User: How does a small protein grip a surface where exposed hydrophobic side chains lie among glycine- and serine-rich loops and charges of both signs? My target is Immunity protein 26 from Vibrionaceae, and my binder is a 64-residue minibinder.

Target: MSNKKLVVNSGDVYFIPLFLYEESSAKSFSRYKFGGVGQEFCFFRIIDDHLGSGILIEIFNCVGGIEADMNEIVSSPRLFKPIYISGEGIFKKRWRKVGETKNYNKETDSNYSSIQFLIGIPGEFRLWCNDMESDIDNLQDIDDVEEHIIWTSMQVEKRVLKALGRL

Starting binder: SMVTIKEFRYVSKKFERLVKDGFKNGKSAEEVEKELEKVLESFPEEKREQLLDTFKALLDVYYD

Modelled complex:
Amino acid sequence: MSNKKLVVNSGDVYFIPLFLYEESSAKSFSRYKFGGVGQEFCFFRIIDDHLGSGILIEIFNCVGGIEADMNEIVSSPRLFKPIYISGEGIFKKRWRKVGETKNYNKETDSNYSSIQFLIGIPGEFRLWCNDMESDIDNLQDIDDVEEHIIWTSMQVEKRVLKALGRL
Amino acid sequence: SMVTIKEFRYVSKKFERLVKDGFKNGKSAEEVEKELEKVLESFPEEKREQLLDTFKALLDVYYD
């Protein structure tokens, strides 16, 4: 069998539409017409793609149209800490590629070794960082560390809208 | 209530095998989807819906 995987590349940038509501449940958005007047988008970059195991992304605090400048997008601060997504928004064409990061390096461009996740439940958390799991040192501050879960497109869009103060 | 990355990876591994075997044996997308539903039977309803929605979307890419 040909290994026909979903092809996402580290450093690629996708738009996130800010005008699709949680009631929007279409199986596919491949025929949806983006770029109309008044449509606003946020943007994310693929940091690391473990095809079939989740996709690590960073979402930029940058709102614009589908022709937003790539350098402006990727130079923006993160809207919130990186998260893992399921990829279904990409598979359904709800989120579409708008550009690439030239010569992308996940450490220098996205500070990969600083990204952390909490695995487990309260009282039994372990720390994921830089592809390794470890026990949590008593001296570590984990108050704002992201949980190690998979986000769907609707969950991401809702979180983005809340972070932008629009929900 | 939300799907953990470990749960996602488990289903992803099973799904990959189902698709490979499906292509090798000439199965339809619908036949592979039914097998996927069997893999998901052990999950609570909310997680089953999310996992099925994700992997059905990916299955459609493979059969496109």

Model: Every structure and outcome here is a computed prediction, not a lab measurement. The binder's opening loop and helix 1 lie along target H148 to W151, Y84 and the G52 to G54 loop. Helix 3 meets target S86, E88, F91, K92 and T152. Each step is judged against the working design, the best so far.

User: Binder Y62, in helix 3, only grazes target K4 and K5. In which direction does Y62L push binding?

Model: Sharply downward, in the prediction. No reliable pose emerges, which such faint contacts don't explain.

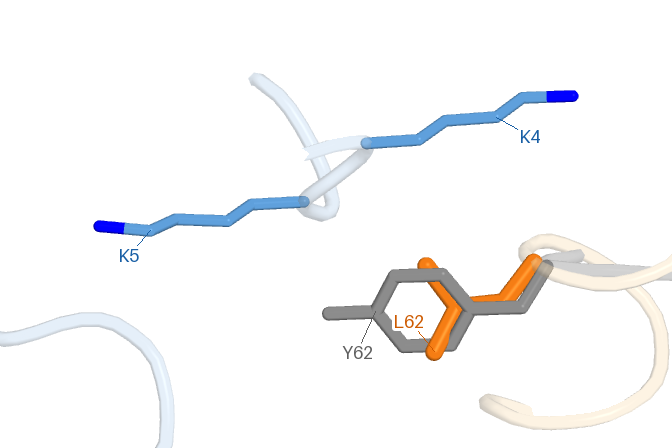
Y62L overlaid on the earlier pose, with the old side chain gray, the new one orange, and target K4 and K5 blue. Only one of the repeated predictions is pictured each time, with dashes for its possible hydrogen bonds; the text counts only contacts that most of the models share.

User: Binder Q50, in helix 3, rests against target T152. With Q50E, would binding get stronger?

Model: No, it is predicted to weaken greatly, leaving the binder's placement uncertain. The added charge may be hard for this version to accommodate.

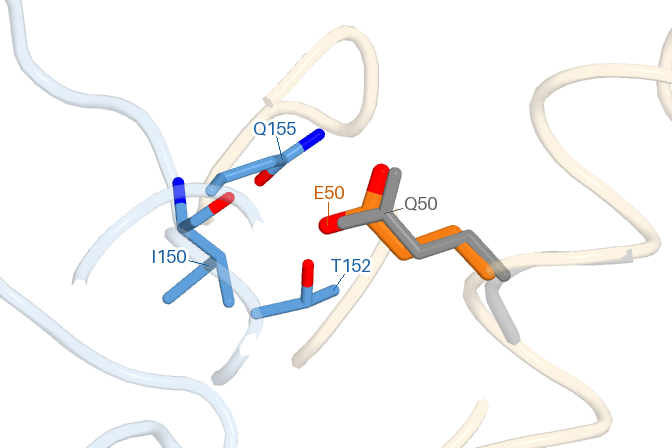
Q50E overlaid on the earlier pose, beside target I150, T152 and Q155.

User: Binder V3, in the opening loop, shares a backbone hydrogen bond with target I150. Would ordering V3L give me a better binder?

Model: No, a far worse one is predicted, with no dependable pose. Valine's branching near the backbone may favor the extended shape that this bond needs.

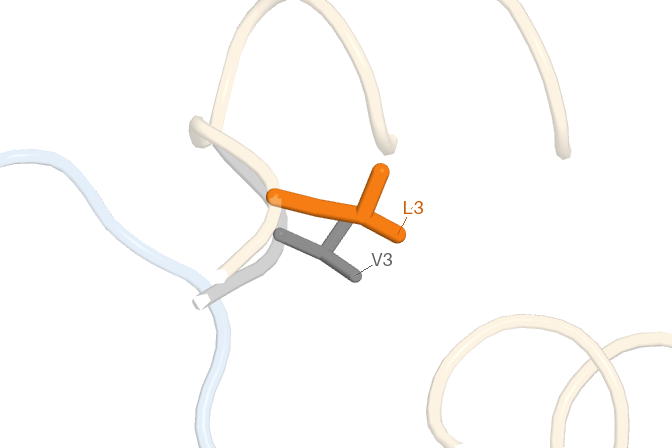
V3L overlaid on the earlier pose.

User: Binder L58, in helix 3, leans on target F91. Which way does L58K push binding?

Model: Strongly upward in the prediction, so L58K joins the working design. K58 keeps F91 and reaches target L6, while binder V61 gains target K5 and binder A57 loses F91. Lysine's long carbon chain probably spans both hydrophobic residues while its charged tip stays in water.

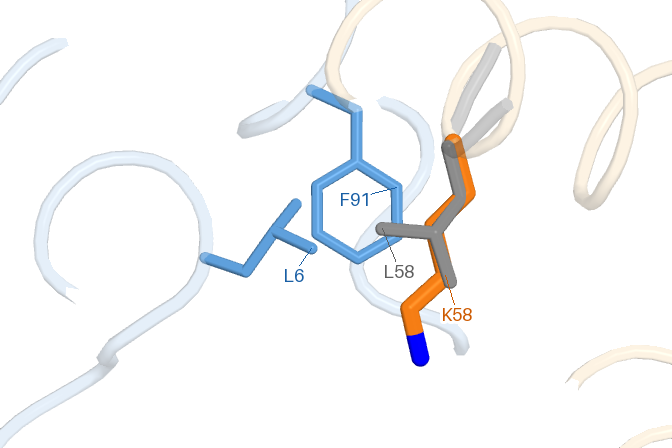
L58K with target L6 and F91.

User: Binder E16, in helix 1, has no lasting contact with the target. Would E16R strengthen binding?

Model: No, predicted binding falls steeply, and no clear pose remains. Contacts don't explain this, though reversing the charge might disturb the binder itself.

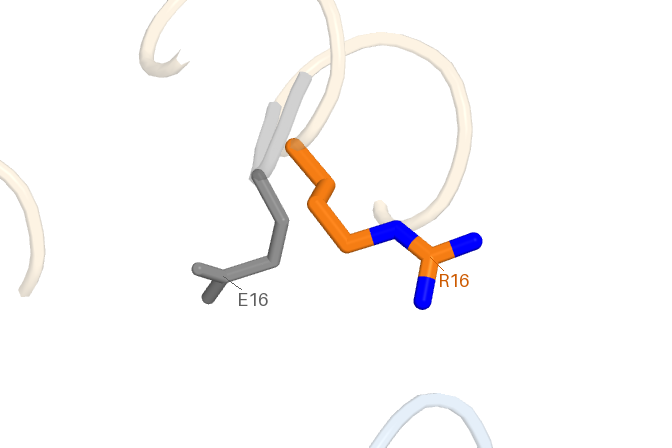
A close view of E16R.

User: Binder F8, in helix 1, nestles against target G52, S53, G54, S86 and I150. Would F8N make a better binder?

Model: No, a much worse one is expected. The binder docks differently, with N8 touching target I149 and hydrogen bonding to Q155 and the I150 backbone. A small amide probably cannot replace the ring's broad packing surface.

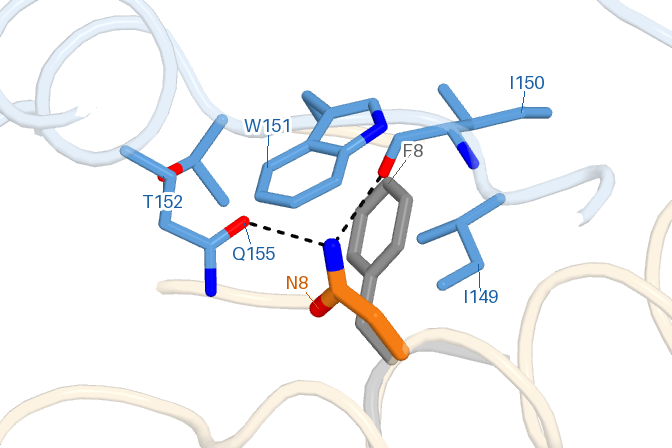
F8N with the old binder overlaid on the new pose, near target I149, I150 and Q155.

User: Binder I5, in helix 1, contacts target Y84, H148, I149 and I150, with a backbone hydrogen bond to H148. Where does I5F push binding?

Model: Nowhere; predicted binding stays put, so I5 remains. F5 keeps the backbone bond and trades target I149 for S53, apparently an even exchange.

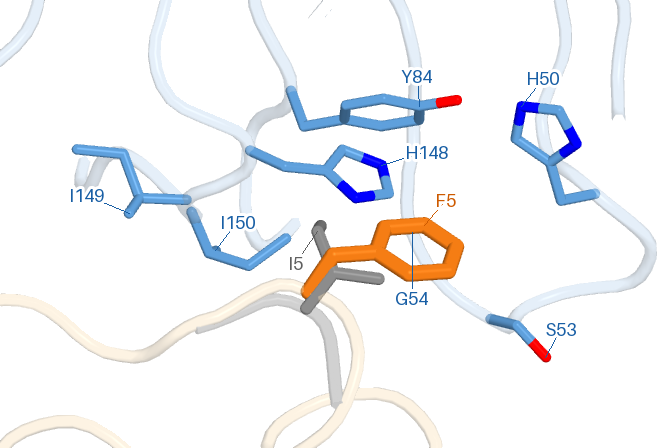
I5F with target S53, Y84 and H148 to I150.

User: Binder Q50 still touches target T152. With K58 present, would Q50E strengthen binding?

Model: No, modelled binding stays about the same, and Q50 is kept. E50 also touches T152, so the earlier loss seems to depend on the surrounding sequence.

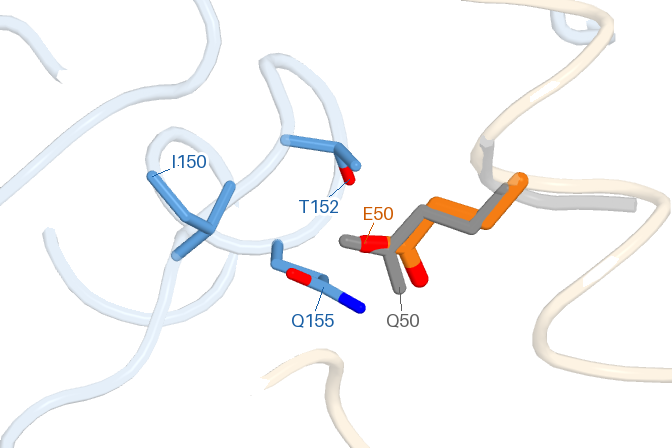
Q50E with target I150, T152 and Q155.

User: Binder M2, in the opening loop, lies against target I149 and W151. Would ordering M2R get me something better?

Model: No, an equivalent binder is predicted, so M2 stays. R2 meets the same residues, its carbon chain presumably standing in for methionine's.

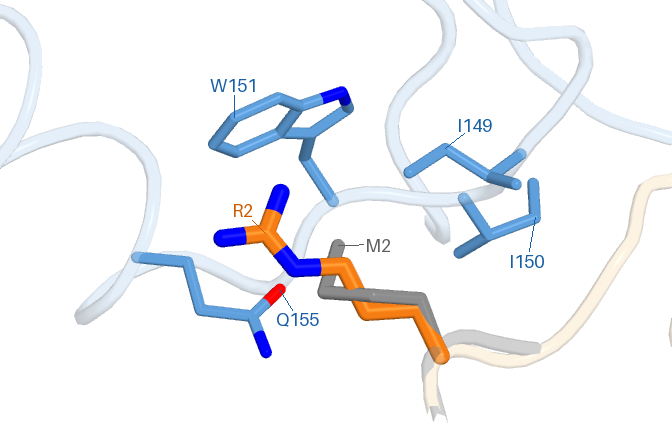
M2R with target I149 and W151.

User: Binder F23, in helix 1, touches target M1. In which direction does F23Y move binding?

Model: Neither way, by the prediction, so F23 stays. Y23 still touches M1, and its hydroxyl seems to add nothing.

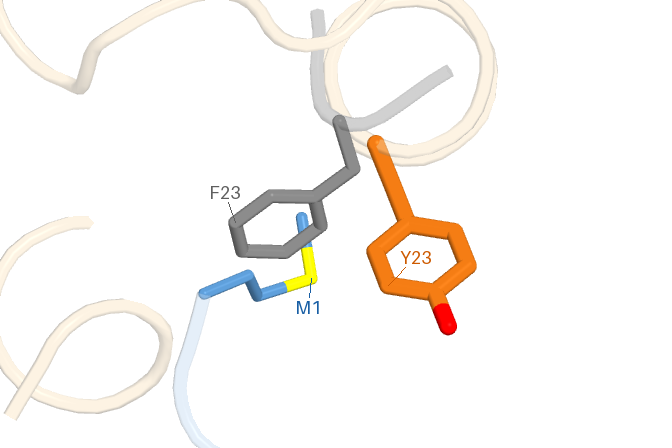
F23Y with target M1.

User: Binder I5 sits against target Y84 and H148 to I150. Would I5L tighten binding?

Model: No, it is expected to hold level, so I5 stays. L5 keeps the backbone bond but loses target I149. Binder R9 and D64 gain hydrogen bonds to target H50 and K5 respectively, while binder S12 loses its bond to target G52. These changes may cancel.

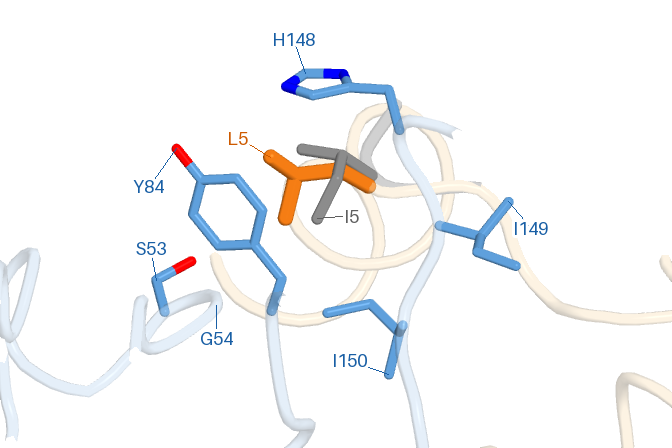
I5L with target Y84 and H148 to I150.

User: Binder A57, in helix 3, abuts target K92. Would A57Q give me a better binder?

Model: No, the prediction is far worse, with no convincing pose. There may be too little room for glutamine where the two helices meet.

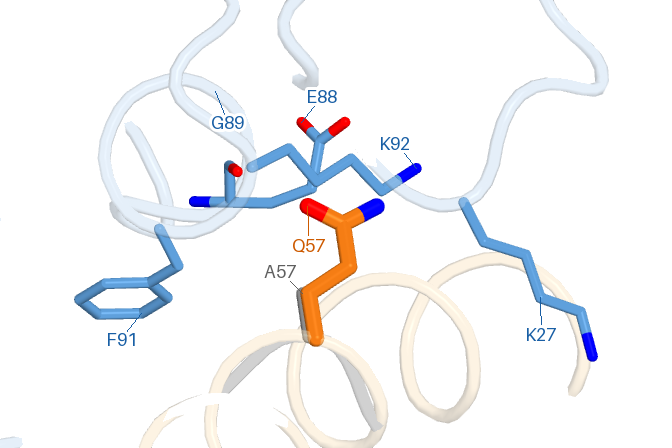
A57Q overlaid on the earlier pose, near target E88, F91 and K92.

User: Back at binder I5, beside target Y84 and H148 to I150, which way does I5M push binding?

Model: Computed binding stays put, and so does the working design. M5 loses I149 but keeps the other contacts, suggesting that this spot accepts varied hydrophobic shapes.

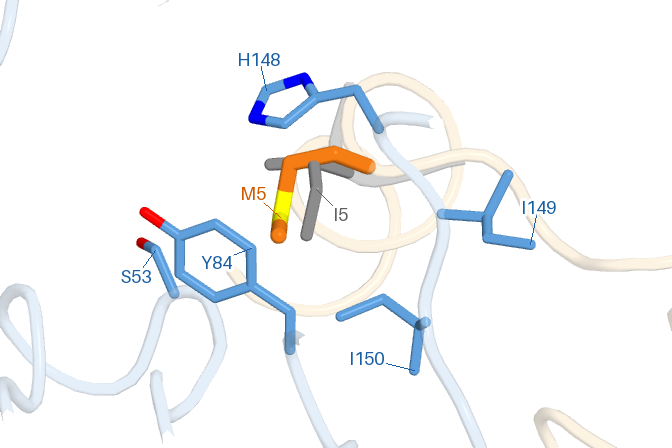
I5M with target Y84 and H148 to I150.

User: Binder T54, in helix 3, meets target S86 and E88. With T54E, would binding get stronger?

Model: No, it is predicted to stay similar, so T54 remains. E54 touches target S86 and G87 and hydrogen bonds to the G87 and E88 backbone, while binder A57 gains target E88 and F91. The cost of partly burying a carboxylate near E88 may offset those gains.

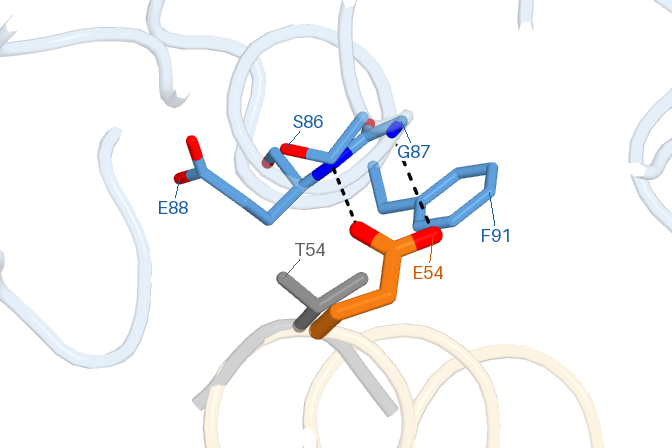
T54E with target S86, G87, E88 and F91.

User: Binder S12, in helix 1, touches target G52 and hydrogen bonds to its backbone. Is S12Q a better binder to order?

Model: No, a worse one is predicted. Q12 still touches G52 but loses the hydrogen bond, perhaps because glutamine is too long for so close a loop.

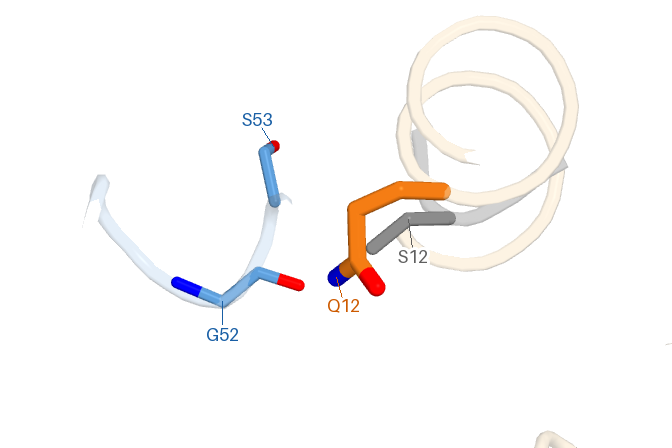
S12Q with target G52 and S53.

User: Binder K58 lies across target L6 and F91. In which direction does K58I push binding?

Model: Far downward, as modelled. I58 touches both residues, but the pose shifts. Since leucine also trails lysine, hydrophobicity alone seems insufficient, and reach, flexibility or charge may matter.

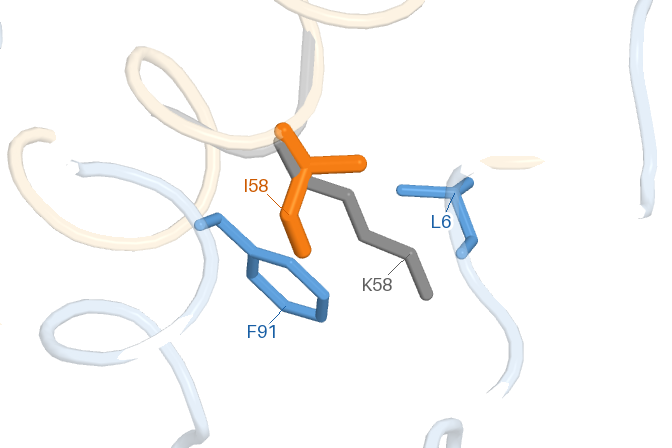
K58I with target L6 and F91.

User: Binder I5 still contacts target Y84 and H148 to I150. Would I5V strengthen binding?

Model: Yes, it is predicted to get stronger, and I5V enters the working design. V5 keeps all of isoleucine's contacts. Binder R9 now touches and hydrogen bonds to target H50, and binder S12 moves its hydrogen bond from target G52 to S53. The smaller side chain may let helix 1 settle more snugly. The H50 bond alone is an unlikely explanation, since I5L gains it too.

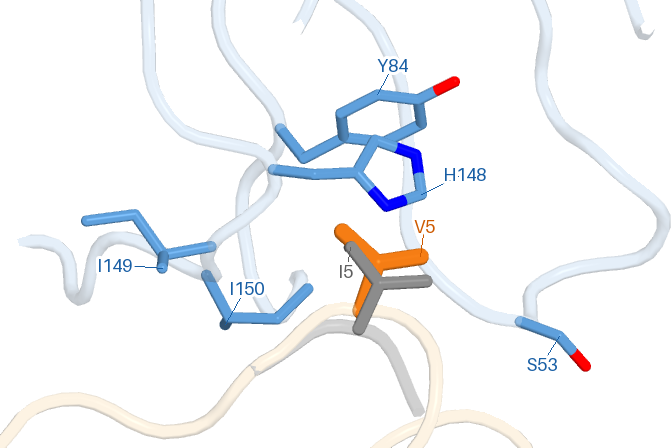
I5V with target S53, Y84 and H148 to I150.

User: Binder T54 still rests on target S86 and E88. Would ordering T54R improve on what I have?

Model: No, a far worse binder is predicted, without a trustworthy pose. Although E88 offers an opposite charge, arginine may be too bulky, and it cannot accept backbone hydrogen bonds as glutamate can.

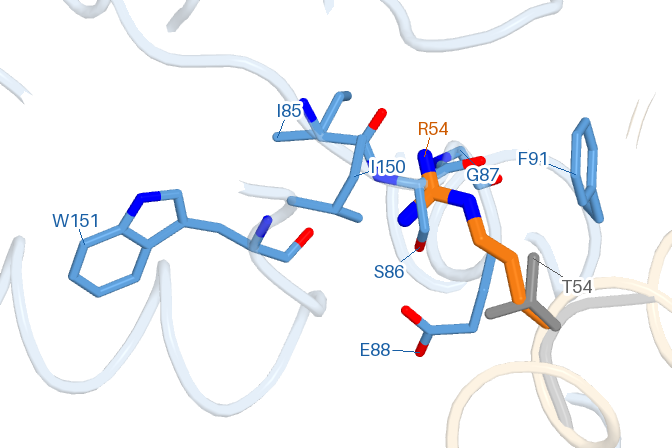
T54R overlaid on the earlier pose, near target S86, G87, E88 and F91.

User: Which design comes out best?

Model: The one carrying the swaps L58K and I5V. It is predicted to bind far better than the start, with a confidently modelled interface.

Final binder: SMVTVKEFRYVSKKFERLVKDGFKNGKSAEEVEKELEKVLESFPEEKREQLLDTFKAKLDVYYD

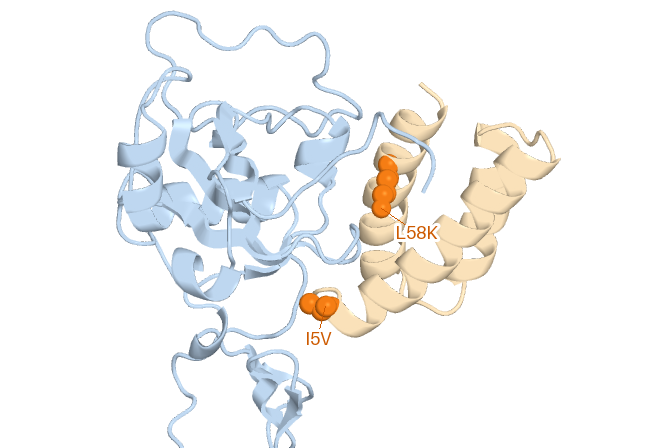
The final complex, with the target pale blue, the binder pale orange, and the changed side chains V5 and K58 as orange spheres.

User: What does this target want from a binder?

Model: The predictions favor an opening segment whose backbone pairs with target I150 and H148, through binder positions 3 and 5. Valine does best at both, although position 5 tolerates larger hydrophobic residues. Along helix 1, they favor a broad ring at 8 against target I150 and the neighboring loop, and a short hydrogen-bonding side chain at 12, with binder R9 reaching target H50.

On helix 3, they favor lysine at 58 across target L6 and F91, alanine at 57, and threonine or glutamate at 54. Binder D53 forms a salt bridge with target K92, though no swap tests it. Binder Y62, which ends up against target N3 and L6, looks worth keeping, as does binder E16.

Positions 2 and 23 tolerate the swaps tried, while glutamate at 50 depends on context. The predictions argue against leucine at 3 or 62, asparagine at 8, glutamine at 12 or 57, arginine at 16 or 54, and a branched hydrophobic residue at 58.